Shaping a nanobody against a host-nuclease inhibitor protein

A phenylalanine on a loop, flanked by helices rich in nonpolar side chains, marks the site considered here on a host-nuclease inhibitor protein from a viral metagenome. All structures and binding effects described are computed, and none is measured.

Target sequence: MSEAINDLKRCVKQYRDVDNEIRILNKNVYEKREARRIVEMEMCDLIKLRQFDSVDKLKIDDDGSTIKIQRPDTYSKAWSLSKKELESLVTGYFQSTNRFNAEECVTYIVEQRKKSLVGKEFEFSRVIPEE

Starting nanobody: QVQLQESGGGLVQAGGSLRLSCAASGSISSILFMGWYRQAPGKEREFVAGITSDGRTNYADSVKGRFTISRDNDTVYLQMNSLKPEDTAVYYCAAFVLLSLDVLTLRVYWGQGTQVTVSS

Computed backbone of the complex, before any changes:
Amino acid sequence: MSEAINDLKRCVKQYRDVDNEIRILNKNVYEKREARRIVEMEMCDLIKLRQFDSVDKLKIDDDGSTIKIQRPDTYSKAWSLSKKELESLVTGYFQSTNRFNAEECVTYIVEQRKKSLVGKEFEFSRVIPEE
Amino acid sequence: QVQLQESGGGLVQAGGSLRLSCAASGSISSILFMGWYRQAPGKEREFVAGITSDGRTNYADSVKGRFTISRDNDTVYLQMNSLKPEDTAVYYCAAFVLLSLDVLTLRVYWGQGTQVTVSS
């Protein structure tokens, strides 16, 4: 039996063992993300109260980290545009006008896409001081 | 680069029918919309009918119910029924082409036109 075959068998076993560990870690990460999401929902219900209307940051004294609050209609999602979304917007342009100009079409698409990318949910992000 | 070739124009009596064809060649995978425009002597070019790459159609009010646009791969057809003398014009094929999705750049390419004449 060649030495290379034995080396390959050893590598395959090590690969599987590490892959199994990664799968367990990913499951744990998913569970923690779900737990964090549940807390975020409760935080969202609290931060909606009128007494918190001007609060955009929550400072954590213990470690100096900050939770940043993004409120609906105050932020834009990252720009993205799929080809399918583009085709839909092109159709909308041609239904909205009898003038058929490429520059006007681009302007229409950008304006409509910006409106659809306005964030409609509360979002929370934690900023940790440099480690 | 997109190149458009129209065909199917001609002389027809009022009430008759014609079928225009527009074959696209070149960088055709980036075509988002193809359509027909027309220009009568002394008038501005006007939209007639268009079709998106996913098959959605749009028509000018003046031709609704009489004209039908369709697409077979890279060729767009305009079936013109119940033609009227006021439909007399040079018919141009147009293609709206996506040059860049990243910076959202569109360009319109035009065919050379085909004459449609409707006699009373």
């Amino acid at each position: 039996m060649s030495e290379a075959i034995n080396d390959l068998k050893r590598c395959v076993k090590q690969y599987r063992d590490v892959d199994n560990e990664i799968r367990i870690l990913n499951k744990n990460v998913y569970e923690k993300r779900e737990a964090r999401r549940i807390v975020e929902m409760e935080m969202c219900d609290l931060i909606k109260l009128r007494q918190f209307d001007s609060v955009d940051k929550l400072k954590i004294d213990d470690d100096g980290s900050t939770i940043k609050i993004q409120r609906p209609d105050t932020y834009s999602k990252a720009w993205s545009l799929s080809k399918k979304e583009l085709e839909s917007l092109v159709t909308g342009y041609f239904q909205s006008t009898n003038r058929f100009n490429a520059e006007e079409c681009v302007t229409y698409i950008v304006e409509q896409r910006k409106k659809s990318l306005v964030g409609k949910e509360f979002e929370f992000s934690r900023v940790i001081p440099e480690e | 680069q997109v190149q458009l070739q129209e065909s199917g124009g001609g002389l027809v009596q009022a009430g008759g029918s014609l079928r225009l064809s527009c074959a696209a060649s070149g960088s055709i995978s980036s075509i988002l919309f193809m359509g027909w425009y027309r220009q009568a002597p002394g008038k501005e070019r006007e939209f007639v009918a268009g079709i998106t790459s996913d098959g959605r159609t749009n028509y000018a009010d003046s031709v609704k119910g009489r004209f039908t646009i369709s697409r077979d791969n890279d060729t767009v057809y305009l079936q013109m029924n119940s033609l009227k003398p006021e439909d007399t014009a040079v018919y141009y094929c147009a293609a709206f082409v996506l040059l860049s999705l990243d910076v959202l750049t569109l360009r319109v390419y035009w065919g050379q036109g085909t004459q449609v004449t409707v006699s009373s």

Numbering is sequential along each chain and follows no antibody scheme. The loop phenylalanine, target Phe100, meets binder Tyr37, Phe47 and Phe96. The binder's CDR3 leucines cover a nonpolar stretch of the target, while its CDR2 faces target Glu87 and Thr91.

The first variant carries Arg56Ile in CDR2, and predicted binding stays about level. Arginine hydrogen-bonds to the backbone of target Glu87 and rests against Thr91. Isoleucine keeps only the Thr91 contact, while binder Leu101 picks up target Lys83. The hydrogen bond appears dispensable, but the swap is not kept.

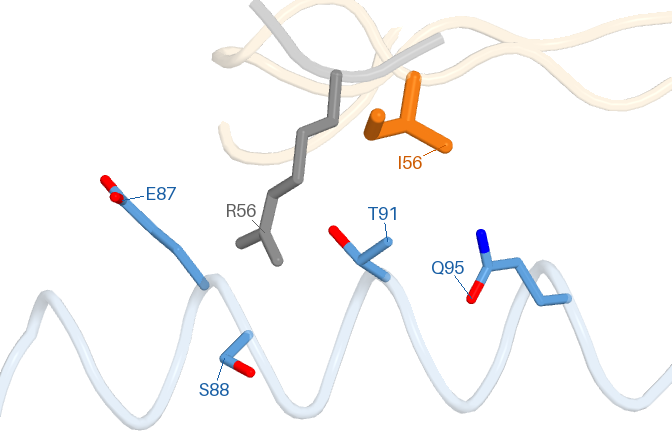
Arg56Ile beside target Glu87 and Thr91, with the old side chain gray, the new one orange and target residues blue. Here and below, any dashes link polar atoms that lie close in one sampled model; the text follows the consensus of the predictions, so the two can differ.

Versus the best design so far, Leu32Tyr in CDR1 is predicted to bind worse. Leucine lies against target Leu86, whereas the tyrosine variant cannot be placed reliably. A larger ring with a polar tip may fit this nonpolar spot poorly.

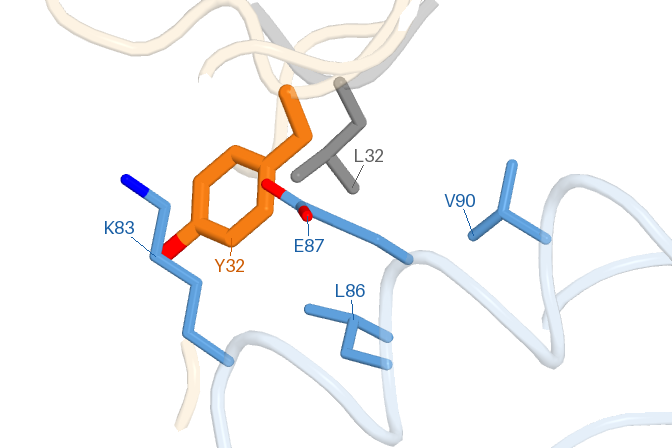
Leu32Tyr near target Lys83, Leu86 and Val90.

With Phe33Leu/Phe96Ile/Leu104Phe/Leu106Phe in place, the binder is expected to bind worse. The original phenylalanines, in CDR1 and CDR3, both touch target Phe94, and the CDR3 leucines cover target Cys105, Val106 and Ile109. No dependable arrangement emerges. Every swap stays hydrophobic, which suggests that shape matters too.

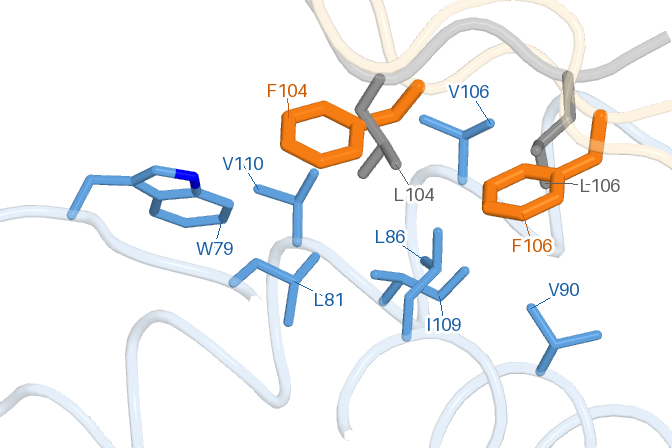
Leu104Phe/Leu106Phe near target Leu86, Val106 and Ile109.

Given Thr52Leu/Ser53Lys/Leu101Ile/Leu104Phe, the binder is predicted to hold the target less well. In CDR2, Thr52 grazes target Thr91 and Ser53 hydrogen-bonds to target Glu87; in CDR3, the leucines meet target Leu81, Val106 and Ile109. Lysine could in principle pair with glutamate, but the new contacts are too uncertain to interpret.

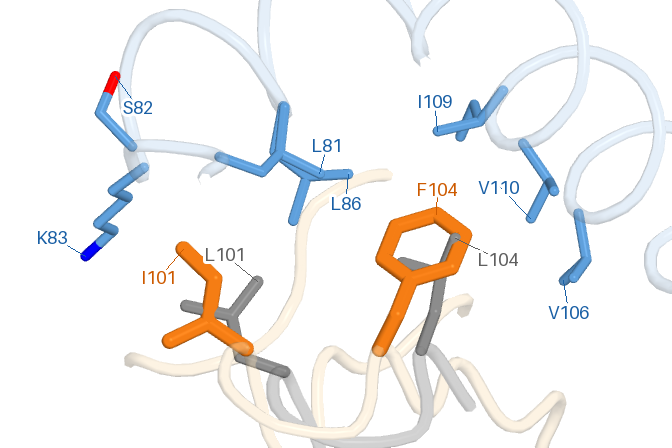
Leu101Ile/Leu104Phe near target Leu81, Val106 and Ile109.

Relative to the best design so far, Arg56Val leaves the modelled interaction about as strong. Valine retains target Thr91 without the bond to Glu87, and binder Leu104 loses target Val106. Arginine's charge again seems unnecessary, though the starting design remains the reference.

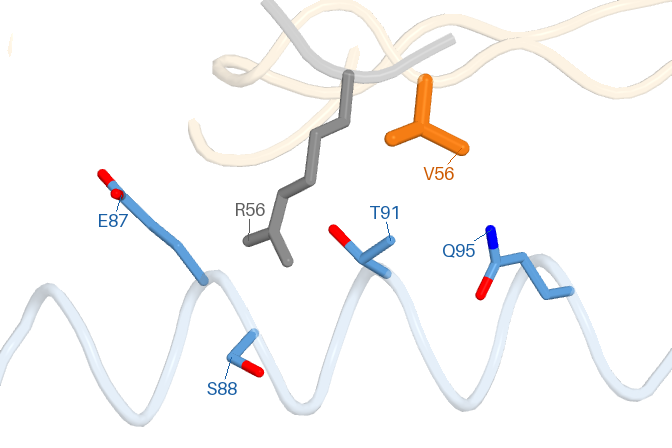
Arg56Val beside target Glu87, Thr91 and Gln95.

For Phe33Pro/Ser53Asn/Arg56Leu/Leu106Arg, predicted binding goes down. The original residues contact target Phe94, Glu87, Thr91, Cys105 and Val106, and the variant has no trustworthy placement. Proline may distort CDR1, and arginine brings charge to a nonpolar contact, but neither effect is isolated.

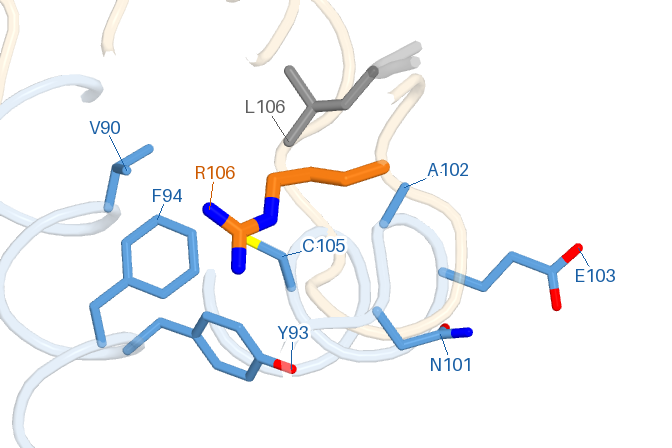
Leu106Arg laid onto the earlier design's pose, near target Phe94, Ala102 and Cys105.

Compared with the best design so far, Arg56Ser is predicted to bind about equally well and is not retained. Serine gives up the bond to target Glu87 but still touches Thr91, which now also packs and hydrogen-bonds with binder Thr52. Position 56 thus seems to tolerate quite different side chains.

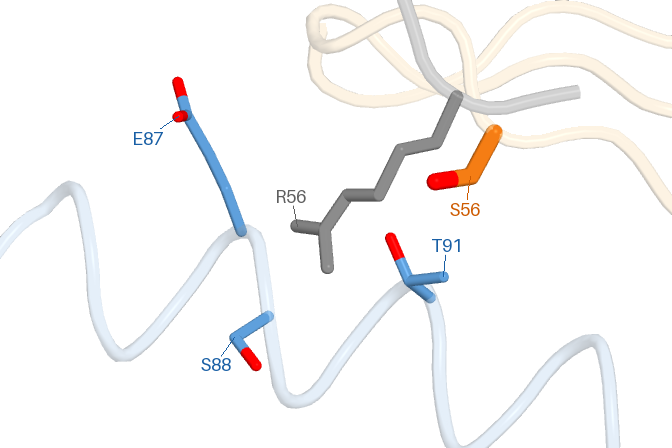
Arg56Ser beside target Glu87, Ser88 and Thr91.

With Asn58Arg in CDR2, expected binding is much the same. Arginine preserves asparagine's hydrogen bond to the backbone of target Phe94, lies along Phe94 and Gln95, and bonds to Asn98. These added contacts do not explain the flat result, and asparagine stays.

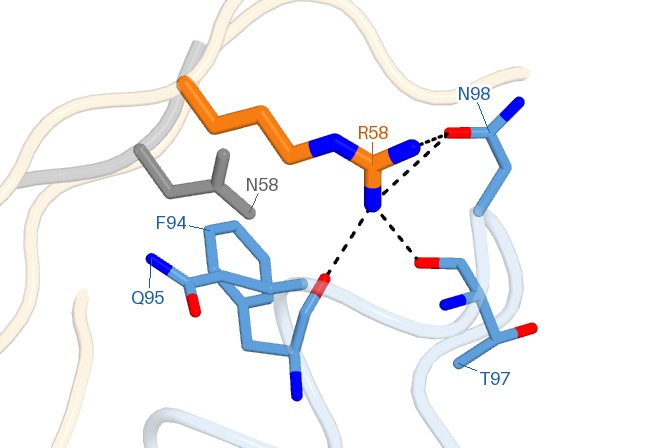
Asn58Arg near target Phe94, Gln95 and Asn98.

If the binder receives Phe33Ser/Asn58Ala/Leu104Tyr/Leu106Phe, it is predicted to bind worse. The swaps remove a ring and a hydrogen-bonding group that engage target Phe94, and enlarge both side chains facing target Val106. Lost packing or crowding could be responsible, but the resulting geometry is uncertain.

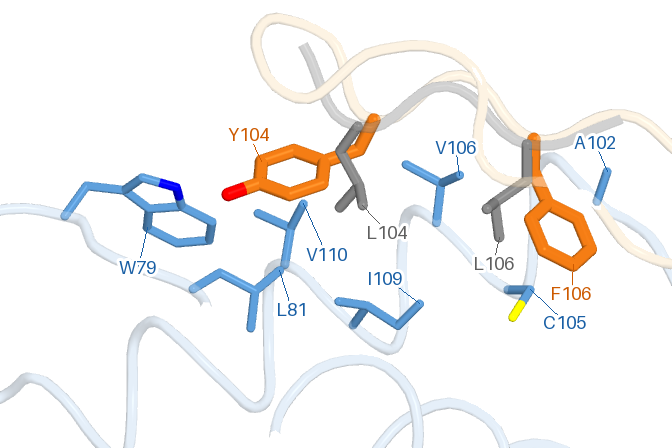
Leu104Tyr/Leu106Phe laid onto the earlier design's pose, near target Cys105, Val106 and Ile109.

Relative to the best design so far, Phe33His/Ser53Ile/Phe96Asn/Leu104Ile weakens the computed interaction. Polar groups replace two rings on target Phe94, the hydroxyl bonded to target Glu87 disappears, and the side chain on target Ile109 changes its branching. Mismatched polarity is a plausible cause, although no reliable complex supports it.

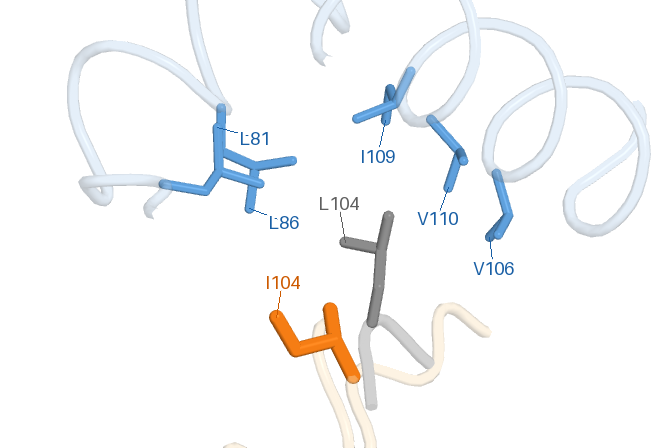
Leu104Ile laid onto the earlier design's pose, near target Leu81, Val106 and Ile109.

For Phe96Leu in CDR3, predicted binding goes up. Phenylalanine touches target Phe94, Phe100 and Ala102; leucine settles against target Val90 and Phe94, while binder Phe33 gains target Phe100. A smaller, still hydrophobic side chain may let its neighbors fit more comfortably. This variant becomes the best design so far.

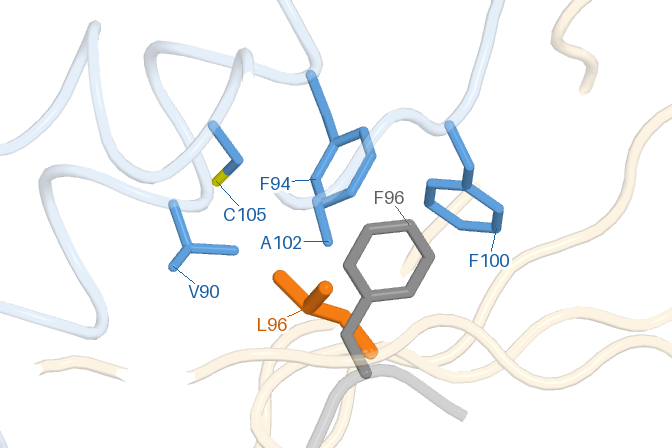
Phe96Leu among target Val90, Phe94 and Phe100.

Versus that design, Val108Asn in CDR3 is predicted to bind better. Valine simply rests on target Phe100. Asparagine keeps this contact, reaches target Ala102 and hydrogen-bonds to its backbone. Elsewhere, binder Ser30 and Thr52 gain bonds to target Lys83 and Thr91, respectively. The amide probably helps by satisfying a backbone group that valine cannot, and the swap is carried forward.

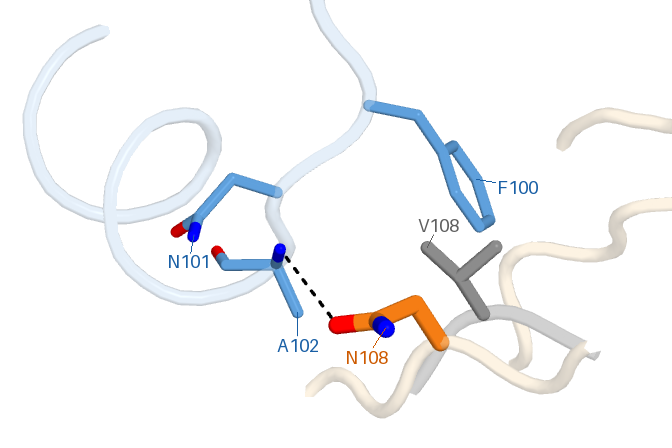
Val108Asn beside target Phe100, Asn101 and Ala102.

With Leu32Asn/Leu101Val/Leu104Phe/Leu106Ile in place, the binder is expected to bind far worse. These leucines cover a largely nonpolar target surface that includes Leu81, Leu86, Val90, Val106 and Ile109, and their replacements yield no credible placement. Making one polar while reshaping the rest may disrupt that packing.

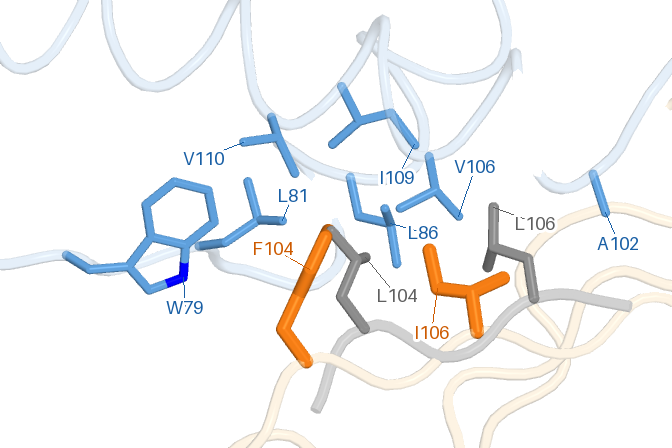
Leu104Phe/Leu106Ile near target Leu81, Val106 and Ile109.

Given Phe33Leu/Asp54Leu/Arg56Val/Val103Ser, the binder is predicted to bind better. Binder Leu33 keeps the contacts with target Phe94 and Phe100. In CDR2, Asp54, by now hydrogen-bonded to target Thr91, becomes a leucine lying against target Glu87, while Val56 keeps target Thr91 and adds Gln95. Binder position 103 makes no lasting contact before or after.

Target Phe94 also gains packing from binder Phe47 and Thr52, while losing binder Leu96 and the bond from binder Asn58. Removing a negative charge near target Glu87 may help, but no single swap can take the credit. All four are kept.

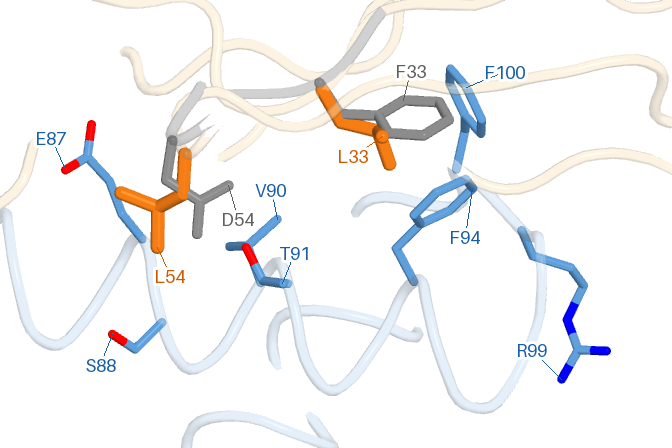
Phe33Leu/Asp54Leu near target Glu87, Thr91, Phe94 and Phe100.

Relative to the best design so far, Gly50Ile in CDR2 makes the predicted interaction weaker. Glycine only brushes target Phe94 and Phe100. Isoleucine packs against that Phe94, but binder Leu33 loses it and gains target Val90, while binder Leu32 and Phe47 lose target Leu86 and Asn98, respectively. The added bulk seems to displace useful packing, and glycine stays.

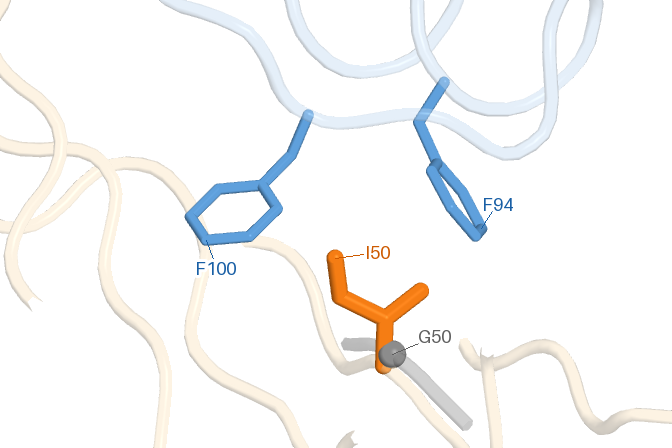
Gly50Ile beside target Phe94 and Phe100.

The best design overall carries Phe33Leu/Asp54Leu/Arg56Val/Phe96Leu/Val103Ser/Val108Asn. It is predicted to bind far better than the start, with moderate confidence in its modelled interface.

Final nanobody: QVQLQESGGGLVQAGGSLRLSCAASGSISSILLMGWYRQAPGKEREFVAGITSLGVTNYADSVKGRFTISRDNDTVYLQMNSLKPEDTAVYYCAALVLLSLDSLTLRNYWGQGTQVTVSS

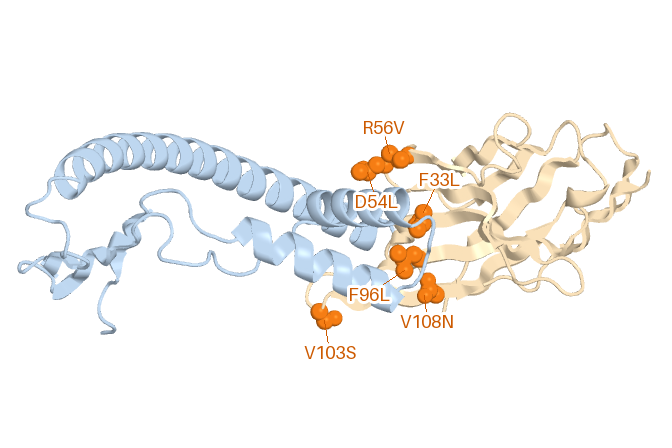
The final complex, with the target pale blue, the binder pale orange and side chains that differ from the start as orange spheres.

For this target, the predictions favor well-fitted hydrophobic packing with hydrogen bonds at its edges. Binder Leu33, Tyr37 and Phe47 engage the patch formed by target Phe94 and Phe100, with leucine preferred to phenylalanine at nearby binder position 96. Binder leucines 32, 98, 101, 104 and 106 cover the nonpolar helical surface. Binder Asn108 bonds to the target backbone, and binder Ser30, Thr52, Ser53 and Asn58 bond to target Lys83, Thr91, Glu87 and Asn98, respectively. Binder position 56 is permissive, and an uncharged residue may suit position 54.

The predictions disfavor tyrosine at binder position 32 and isoleucine at 50. They also discourage aromatic or charged replacements for the CDR3 leucines, although that evidence comes only from combined swaps.